# Reading an antibody interface with a bacterial YlxP-like protein

Our target is a bacterial YlxP-like protein: MIVGLCRVELRVPMSQSLKNKRGVLKSMINRIKNRFNVSISEVAKHDDLKLASLGIVTVSCDRIYVEKLLNKVLDYIEANYIEVQLLDESIEFI

Our starting binder is an antibody Fv: VH: EVQLVESGGGLVQPGGSLRLSCAASGFTFENFAMNWVRQAPGKGLEWVGQILKKSQNGTTHYAESVKGRFTISRDDSKNSLYLQMNSLKTEDTAVYYCARTSRTPGLGFRYWGQGTTVTVSS VL: DIVMTQTPLSLSVTPGQPASISCKSSQSLVNEEGYSGLNWVLQKPGQSPQRLIYEASYRDSGVPDRFSGSGSGTDFTLKISRVEAEDVGVYYCMQSYSLPTFGQGTKLEIK

Computed backbone of the complex, before any changes:
């Protein structure tokens, strides 16, 4: 059993309020949940006006499959959410 | 996980040529700009050049010290980055690293390879 | 080309004591969004370089919080609040505002 954990550091540079940031993130998170077999949540920086930390996890018996799936989620965010900047990410396997 | 593995280093005479490769894995290679950085023995890091991602037409830029002599290319189907070095000089002696950028432009180099050594001497 | 100047070029520090490294750029590194394209990179003995800090003050994942970056524009500082043996290596500042250039490096040793 392989558990993949992806940590993501984001910025919503045009955000002017916590409501505005959370609206962008909620929409994005819901679309990711509907498109990919992953669990995803905002896990830190909830009170920062522009920054957010996400956790993304998935499980499989195949490390290569897990790595490809998590990279597809990151590629999807970059391609489809121009209002969001991916500052840093890391993938680890448990 | 992200891995970058350089190869093709060796001993070459001044005026000679050498081609370095960097094999990439753990990410969607065509979506990232790639860079070469070198380090002469006992010296600091020096940026050599970059090649932008496929969606930016693979545009290249070079440090002044290597313009006209070095050519960066990429093969996205093979997840590989290349550095063709021509008209080599003794001052090109260095460890050569390939490096991958962050997804957001302007944030530097998130991942580095182990390096390959080029020695230019007679 | 943007020239990056580091001081000091060498530090010898007793374990547990703080360290501070300065970096100055020949022109402003502030982009259109107000962020400075300044990175700190560590090369431990016998290893490849690794990024520690981006945008002057943001730590990469896994970098201990005893490392902090500050500054904006042209003047930047890396601080280590309590130096540990694993912190030995050469620290480079690097600008990514335009085509990258590196500082000369600062060698950190334990005495």
């Amino acid at each position: 059993m392989i558990v993949g954990l992806c940590r993501v550091e984001l910025r919503v540079p045009m955000s002017q309020s916590l409501k505005n940031k959370r609206g962008v993130l909620k929409s994005m998170i819901n679309r990711i949940k509907n498109r990919f077999n992953v669990s995803i949540s905002e896990v830190a920086k909830h009170d920062d006006l522009k920054l957010a930390s996400l956790g993304i996890v998935t499980v499989s018996c195949d490390r290569i499959y897990v790595e490809k799936l998590l990279n597809k989620v990151l590629d999807y965010i970059e391609a489809n959410y121009i209002e969001v900047q991916l500052l840093d990410e890391s993938i680890e396997f448990i | 996980e992200v891995q970058l593995v350089e190869s093709g280093g060796g001993l070459v005479q001044p005026g000679g040529s050498l081609r370095l490769s960097c094999a990439a894995s753990g990410f969607t290679f065509e979506n990232f700009a790639m860079n070469w950085v070198r380090q002469a023995p006992g010296k600091g890091l020096e940026w050599v050049g970059q090649i932008l991602k496929k969606s930016q037409n693979g545009t290249t830029h070079y440090a002044e010290s290597v313009k006209g002599r070095f050519t960066i290319s990429r093969d996205d189907s093979k997840n590989s980055l290349y550095l063709q070095m021509n008209s080599l000089k003794t001052e090109d002696t260095a460890v050569y690293y390939c490096a991958r950028t962050s997804r957001t432009p302007g944030l530097g180099f998130r991942y580095w390879g182990q390096g390959t050594t080029v020695t230019v001497s007679s | 080309d943007i020239v990056m100047t580091q001081t000091p070029l060498s530090l010898s520090v007793t374990p547990g004591q703080p360290a501070s490294i300065s970096c100055k750029s020949s022109q402003s590194l502030v982009n259109e969004e107000g962020y400075s394209g300044l990175n700190w990179v560590l090369q431990k003995p016998g290893q490849s370089p690794q990024r520690l800090i981006y945008e002057a003050s943001y730590r990469d994942s896994g970098v201990p919080d005893r490392f902090s970056g500050s500054g904006s524009g042209t003047d930047f500082t890396l601080k280590i609040s309590r130096v540990e043996a694993e912190d030995v290596g050469v620290y480079y500042c690097m600008q990514s505002y335009s085509l990258p250039t590196f500082g000369q490096g600062t060698k950190l040793e334990i005495k």

The site spans helix and strand. On the target's helical side sit Asp75 and Glu78, while its strands offer hydrophobic Leu86 and Leu87, acidic Asp88 and Glu89, and basic Arg11. Numbering runs sequentially along each chain, rather than by an antibody convention. Every structure and outcome here is computed, not measured. We compare each variant with the best design so far, the incumbent.

## 1. Heavy-chain T104H

We begin with heavy-chain T104H, which the calculation disfavors. Thr104, in CDR-H3, hydrogen-bonds to the backbone of target Leu86. With histidine, the antibody cannot be placed reliably, so we cannot see what the larger side chain does in this setting.

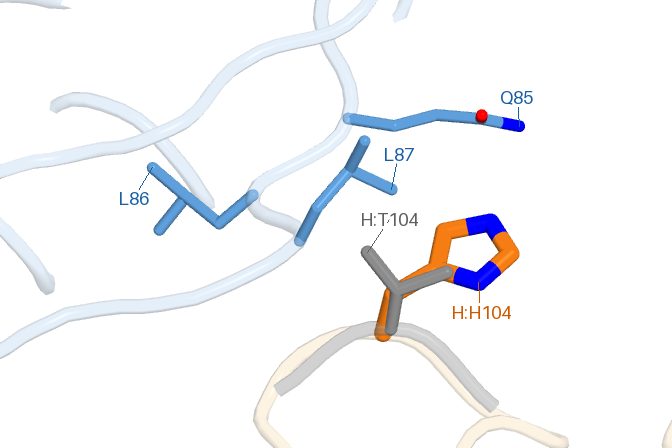
Heavy-chain T104H, with the old side chain gray, the new one orange, and target Gln85, Leu86 and Leu87 blue. Each close-up shows one of several predicted models, with close polar atoms joined by dashes; some don't hold up in repeat predictions, and the text doesn't count them.

## 2. Light-chain S61N

For light-chain S61N, the predicted effect is strongly negative. Ser61 in CDR-L2 reaches target Asp88 through a backbone hydrogen bond. Asparagine could in principle keep that bond, yet the whole pose becomes uncertain; perhaps space here is tight.

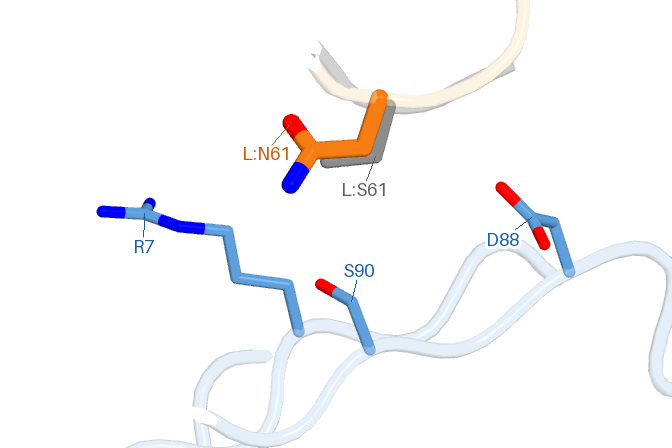
Light-chain S61N, laid onto the earlier pose, near target Arg7, Asp88 and Ser90.

## 3. Heavy-chain G26R/R110Y, light-chain Y35A

Heavy-chain G26R/R110Y with light-chain Y35A is disfavored. The heavy chain loses Gly26's backbone bond to target Asn71 and Arg110's salt bridge to target Asp88, while light-chain position 35 leaves target Arg11. The antibody adopts a different pose, and we cannot apportion the blame.

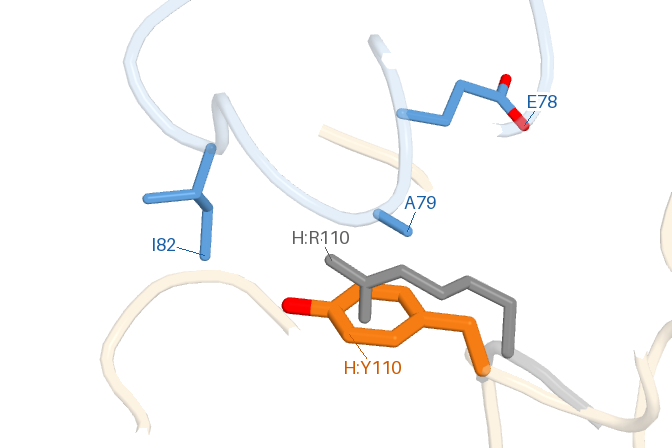
Heavy-chain R110Y near target Glu78, Ala79 and Ile82, with the old binder laid onto the new pose.

## 4. Heavy-chain S102P

Heavy-chain S102P is strongly favored and becomes the incumbent. Serine only grazes target Leu87, and proline makes no lasting contact. Elsewhere, heavy-chain Tyr111 gains a hydrogen bond to the backbone of target Glu89, while light-chain Tyr54 stops resting against target Asp88. Proline restricts the backbone, so it may help by shaping CDR-H3.

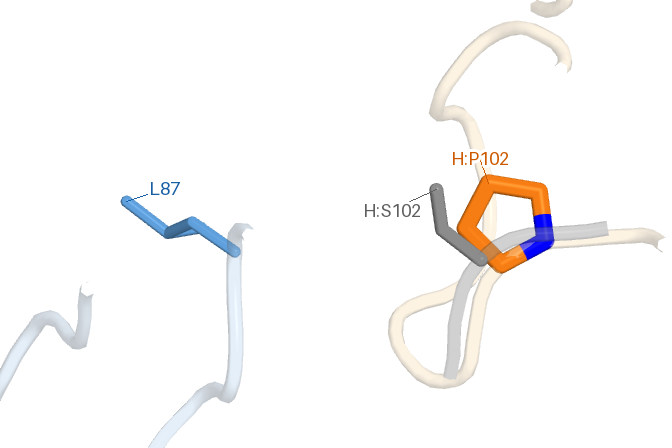
Heavy-chain S102P beside target Leu87.

## 5. Light-chain E33D

The calculation strongly disfavors light-chain E33D. Glu33 in CDR-L1 hydrogen-bonds to target Gln85, and with aspartate no dependable pose emerges. The charge is the same but the side chain is one carbon shorter, which suggests that reach matters.

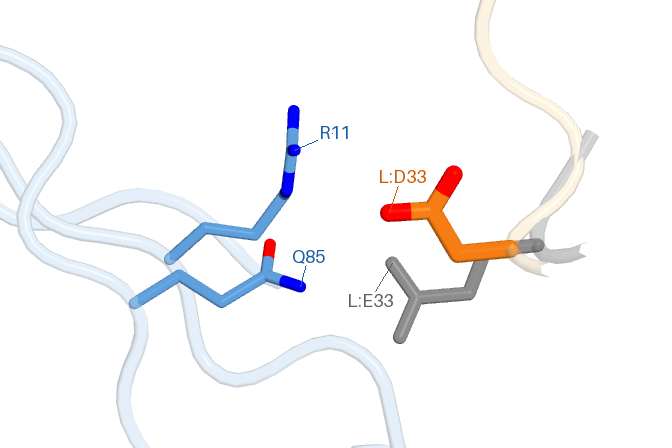
Light-chain E33D, laid onto the earlier pose, near target Arg11 and Gln85.

## 6. Heavy-chain R110L/Y111F, light-chain Y54L

Combine heavy-chain R110L/Y111F with light-chain Y54L, and the predicted effect is sharply negative. The heavy chain gives up the charge that pairs with target Asp88 and the hydroxyl of Tyr111, which bonds to target Glu89. The light chain loses a ring lying against target Leu87. The pose is unresolved, and any of these losses could contribute.

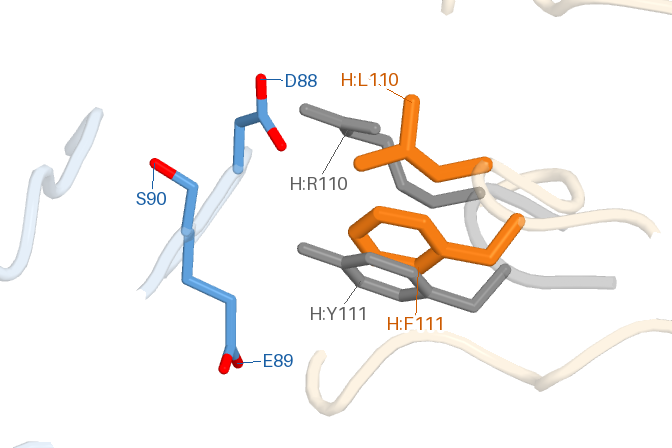
Heavy-chain R110L/Y111F with target Asp88, Glu89 and Ser90.

## 7. Heavy-chain Y111N

Heavy-chain Y111N has a positive predicted effect and joins Pro102 in the incumbent. This CDR-H3 position loses its hydrogen bond to the backbone of target Glu89 and gains nothing steady. The contacts do not explain the improvement, but that bond appears dispensable.

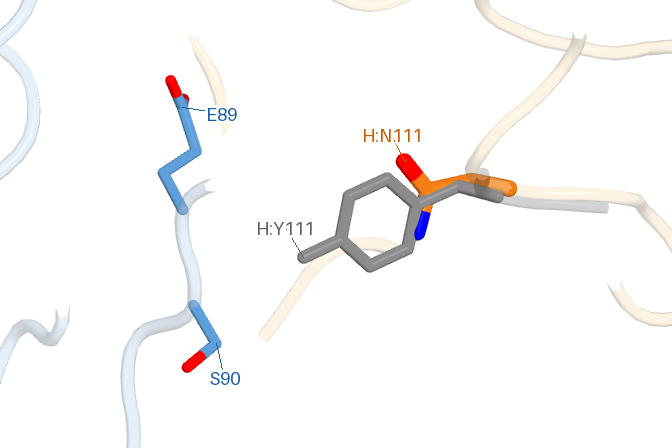
Heavy-chain Y111N near target Glu89 and Ser90.

## 8. Heavy-chain P102S

The reversion, heavy-chain P102S, is disfavored, so proline stays. Serine again brushes target Leu87, a contact proline lacks. Proline is thus preferred with either tyrosine or asparagine at heavy-chain position 111, consistent with an effect on loop shape.

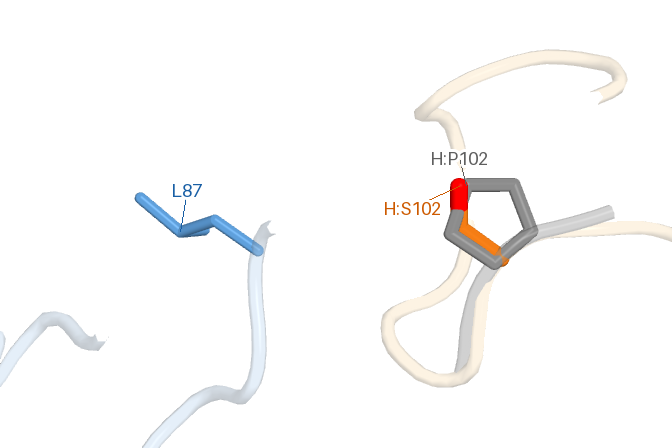
Heavy-chain P102S beside target Leu87.

## 9. Light-chain Y54M

Light-chain Y54M is essentially neutral, and the incumbent keeps tyrosine. At this framework position, both side chains lie against target Leu87. Hydrophobic coverage seems sufficient, with or without an aromatic ring.

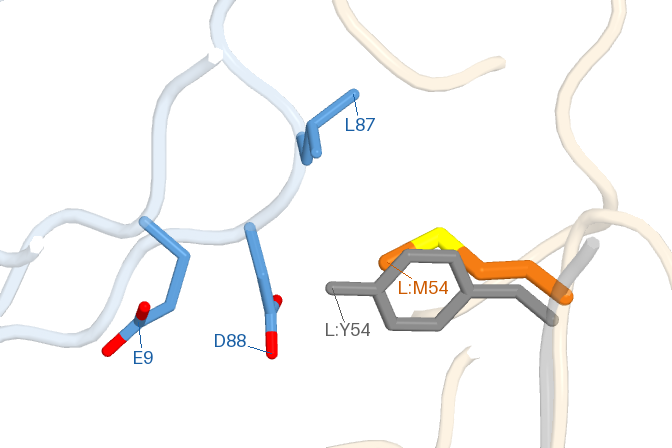
Light-chain Y54M with target Glu9, Leu87 and Asp88.

## 10. Heavy-chain F27E/N31W, light-chain Y54S

Heavy-chain F27E/N31W with light-chain Y54S is heavily disfavored. The pose shifts: in CDR-H1, Glu27 meets target Ile64 and Glu67, and Trp31 settles against target Lys68, Asn71 and Lys72. But heavy-chain positions 28 and 31 lose their hydrogen bonds to target Asp75, and light-chain position 54 leaves target Leu87. New contacts need not repay the loss of old ones.

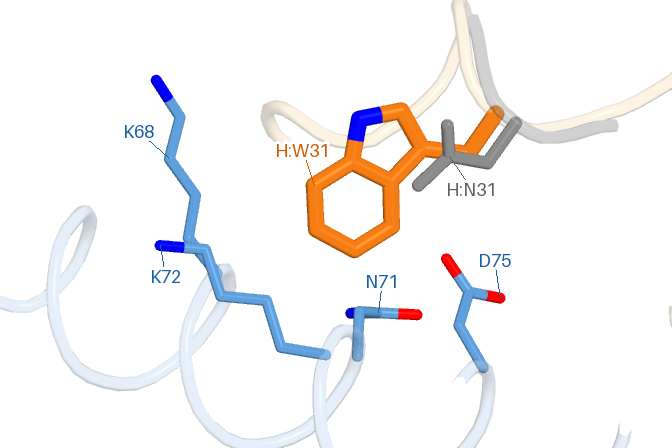
Heavy-chain N31W near target Lys68, Asn71, Lys72 and Asp75, with the old binder laid onto the new pose.

## 11. Heavy-chain L107N

With heavy-chain L107N, we see a large negative predicted effect. Leu107 in CDR-H3 nestles against target Leu87, and asparagine leaves the docking uncertain. The two are similar in size, so the likely problem is a polar amide facing a hydrophobic surface.

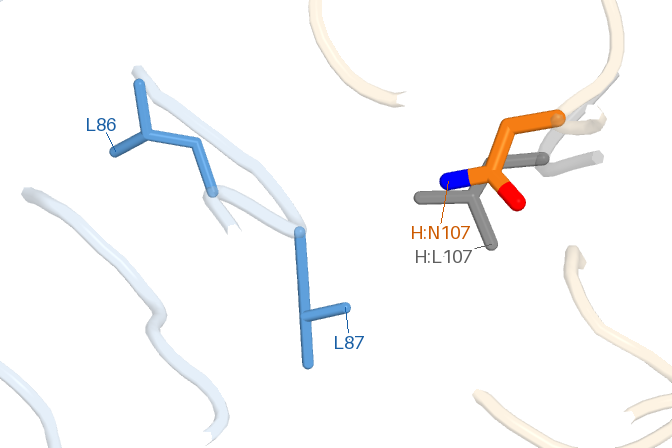
Heavy-chain L107N beside target Leu86 and Leu87.

## 12. Heavy-chain T104H, light-chain Y58R/D60S

The calculation favors heavy-chain T104H with light-chain Y58R/D60S, and all three mutations enter the incumbent. Heavy-chain His104 keeps threonine's contact with target Gln85, adds Leu87, and bonds backbone to backbone with Leu86. In CDR-L2, Arg58 retains target Leu51 and also reaches Leu87, despite approaching the like charge of Lys45. Light-chain Ser60 removes a negative charge beside target Asp88, plausibly easing repulsion.

Recall that T104H alone is disfavored in the starting design. Both its background and its companions differ here, so no single mutation earns the credit.

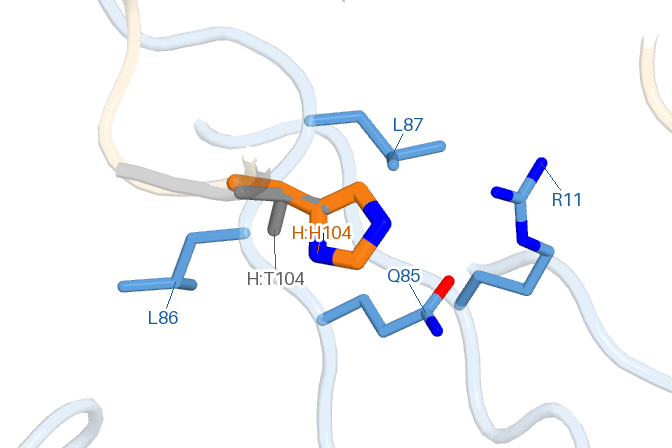
Heavy-chain T104H with target Arg11, Gln85, Leu86 and Leu87.

## 13. Heavy-chain F32R/R103Y, light-chain E55Q

Heavy-chain F32R/R103Y with light-chain E55Q is strongly disfavored. Heavy-chain Phe32 only skims target Glu89, but heavy-chain Arg103 forms salt bridges with target Asp75, Glu78 and Glu89, and light-chain Glu55 pairs with target Arg11. Neutral replacements cannot keep those bridges, which may be why no reliable arrangement appears.

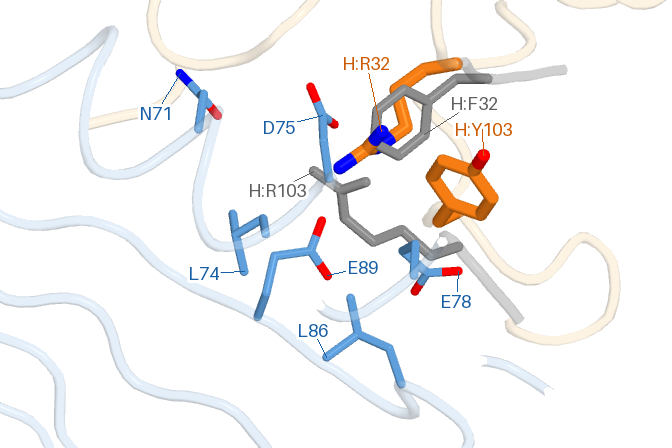
Heavy-chain F32R/R103Y with target Asn71, Leu74, Asp75, Glu78, Leu86 and Glu89.

## 14. Heavy-chain N31D/F32E, light-chain Y35P

For heavy-chain N31D/F32E with light-chain Y35P, the predicted effect is very negative. Acids replace CDR-H1 residues that contact target Asp75 and Glu89, inviting repulsion, while proline removes the light-chain ring against target Arg11. Without a trustworthy pose, these explanations remain inferences.

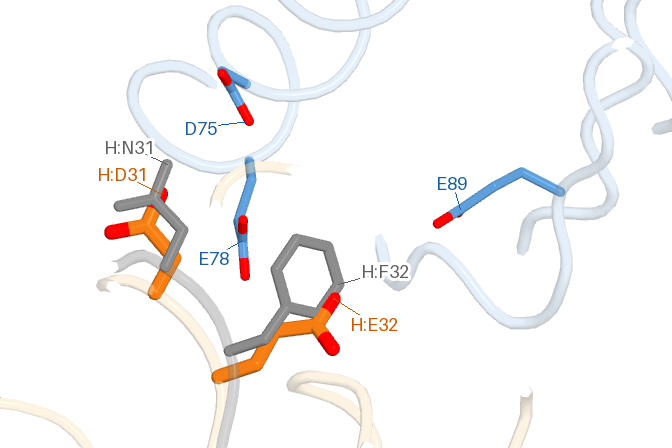
Heavy-chain N31D/F32E, laid onto the earlier pose, near target Asp75, Glu78 and Glu89.

## 15. Heavy-chain F27T, light-chain Y35E/R58L

Next, heavy-chain F27T with light-chain Y35E/R58L is disfavored by a wide margin. Heavy-chain position 27 still grazes target Asn71, and light-chain Glu35 actually gains a salt bridge to target Arg11. However, light-chain Leu58 scarcely reaches target Leu51 and Leu87, and light-chain Glu33 loses its bond to target Gln85. Those losses may outweigh the new charge pair.

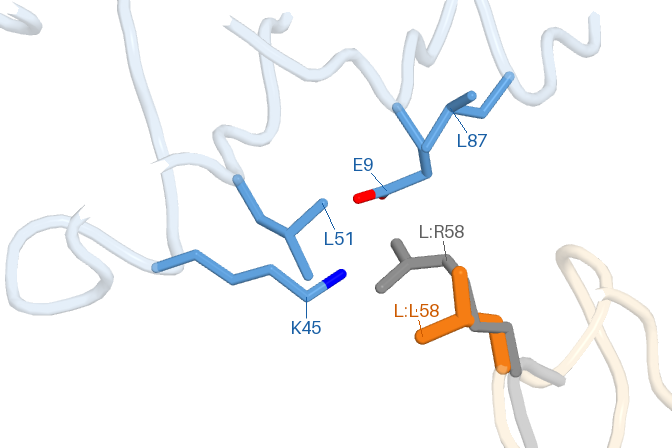
Light-chain R58L with target Glu9, Lys45, Leu51 and Leu87.

## 16. Heavy-chain H104R, light-chain Y35W/Y54K

Heavy-chain H104R with light-chain Y35W/Y54K has a strongly negative predicted effect. Heavy-chain His104 and light-chain Tyr54 both cover target Leu87, and both give way to positively charged residues, while the ring beside target Arg11 grows. Charge or crowding could be responsible, but the pose is too uncertain to tell.

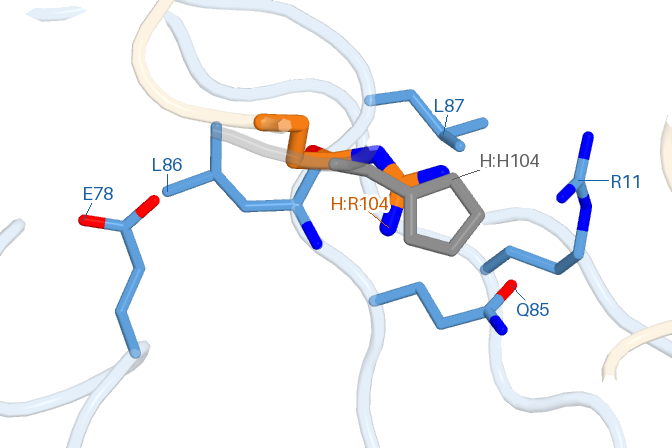
Heavy-chain H104R with target Arg11, Glu78, Gln85, Leu86 and Leu87.

## 17. Heavy-chain N31K

The calculation disfavors heavy-chain N31K. Asn31 hydrogen-bonds to target Asp75, so you might expect lysine to form a salt bridge. Instead it merely rests against that acid, as heavy-chain Thr28 now also does. Hydrogen-bond geometry seems to matter more here than opposite charge.

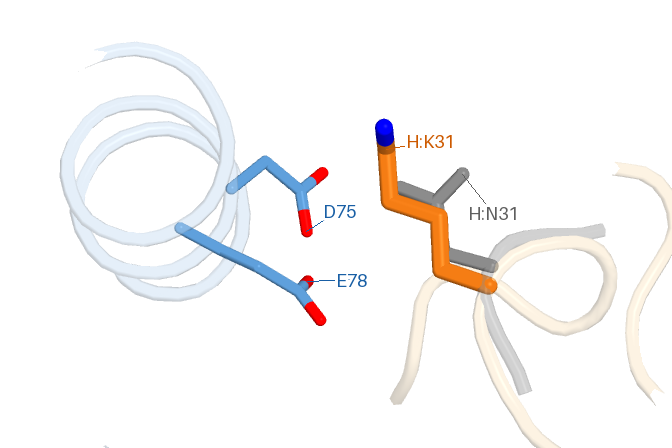
Heavy-chain N31K near target Asp75 and Glu78.

## What this target wants

The best design overall is variant 12: VH: EVQLVESGGGLVQPGGSLRLSCAASGFTFENFAMNWVRQAPGKGLEWVGQILKKSQNGTTHYAESVKGRFTISRDDSKNSLYLQMNSLKTEDTAVYYCARTPRHPGLGFRNWGQGTTVTVSS VL: DIVMTQTPLSLSVTPGQPASISCKSSQSLVNEEGYSGLNWVLQKPGQSPQRLIYEASRRSSGVPDRFSGSGSGTDFTLKISRVEAEDVGVYYCMQSYSLPTFGQGTKLEIK

It carries heavy-chain S102P/T104H/Y111N and light-chain Y58R/D60S. The calculation strongly favors it over the start and models its interface with confidence.

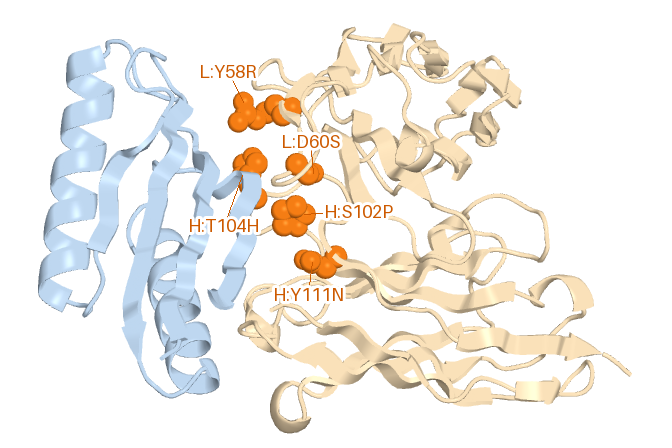
The final complex, with the target pale blue, the binder pale orange, and side chains differing from the start as orange spheres.

The predictions favor well-placed positive charges against the target's acids. Heavy-chain Arg103 engages target Asp75, Glu78 and Glu89, supported by heavy-chain Lys53 and Arg100, while heavy-chain Arg110 and light-chain Arg51 meet target Asp88. Light-chain Glu55 and Tyr35 answer target Arg11. These roles rest on modelled contacts and, for some, combined mutations.

Around target Leu87, the predictions favor close packing: leucine at heavy-chain 107 and tyrosine or methionine at light-chain 54, accompanied in the best design by heavy-chain His104 and light-chain Arg58. They also favor particular hydrogen-bonding residues, namely heavy-chain Asn31 and light-chain Glu33 and Ser61, and proline at heavy-chain 102, probably for loop shape.

They argue against polar replacements for the hydrophobic residues covering target Leu87, acids facing acids, and removing established salt bridges. Even conservative swaps at light-chain 33 and 61 carry a large predicted cost.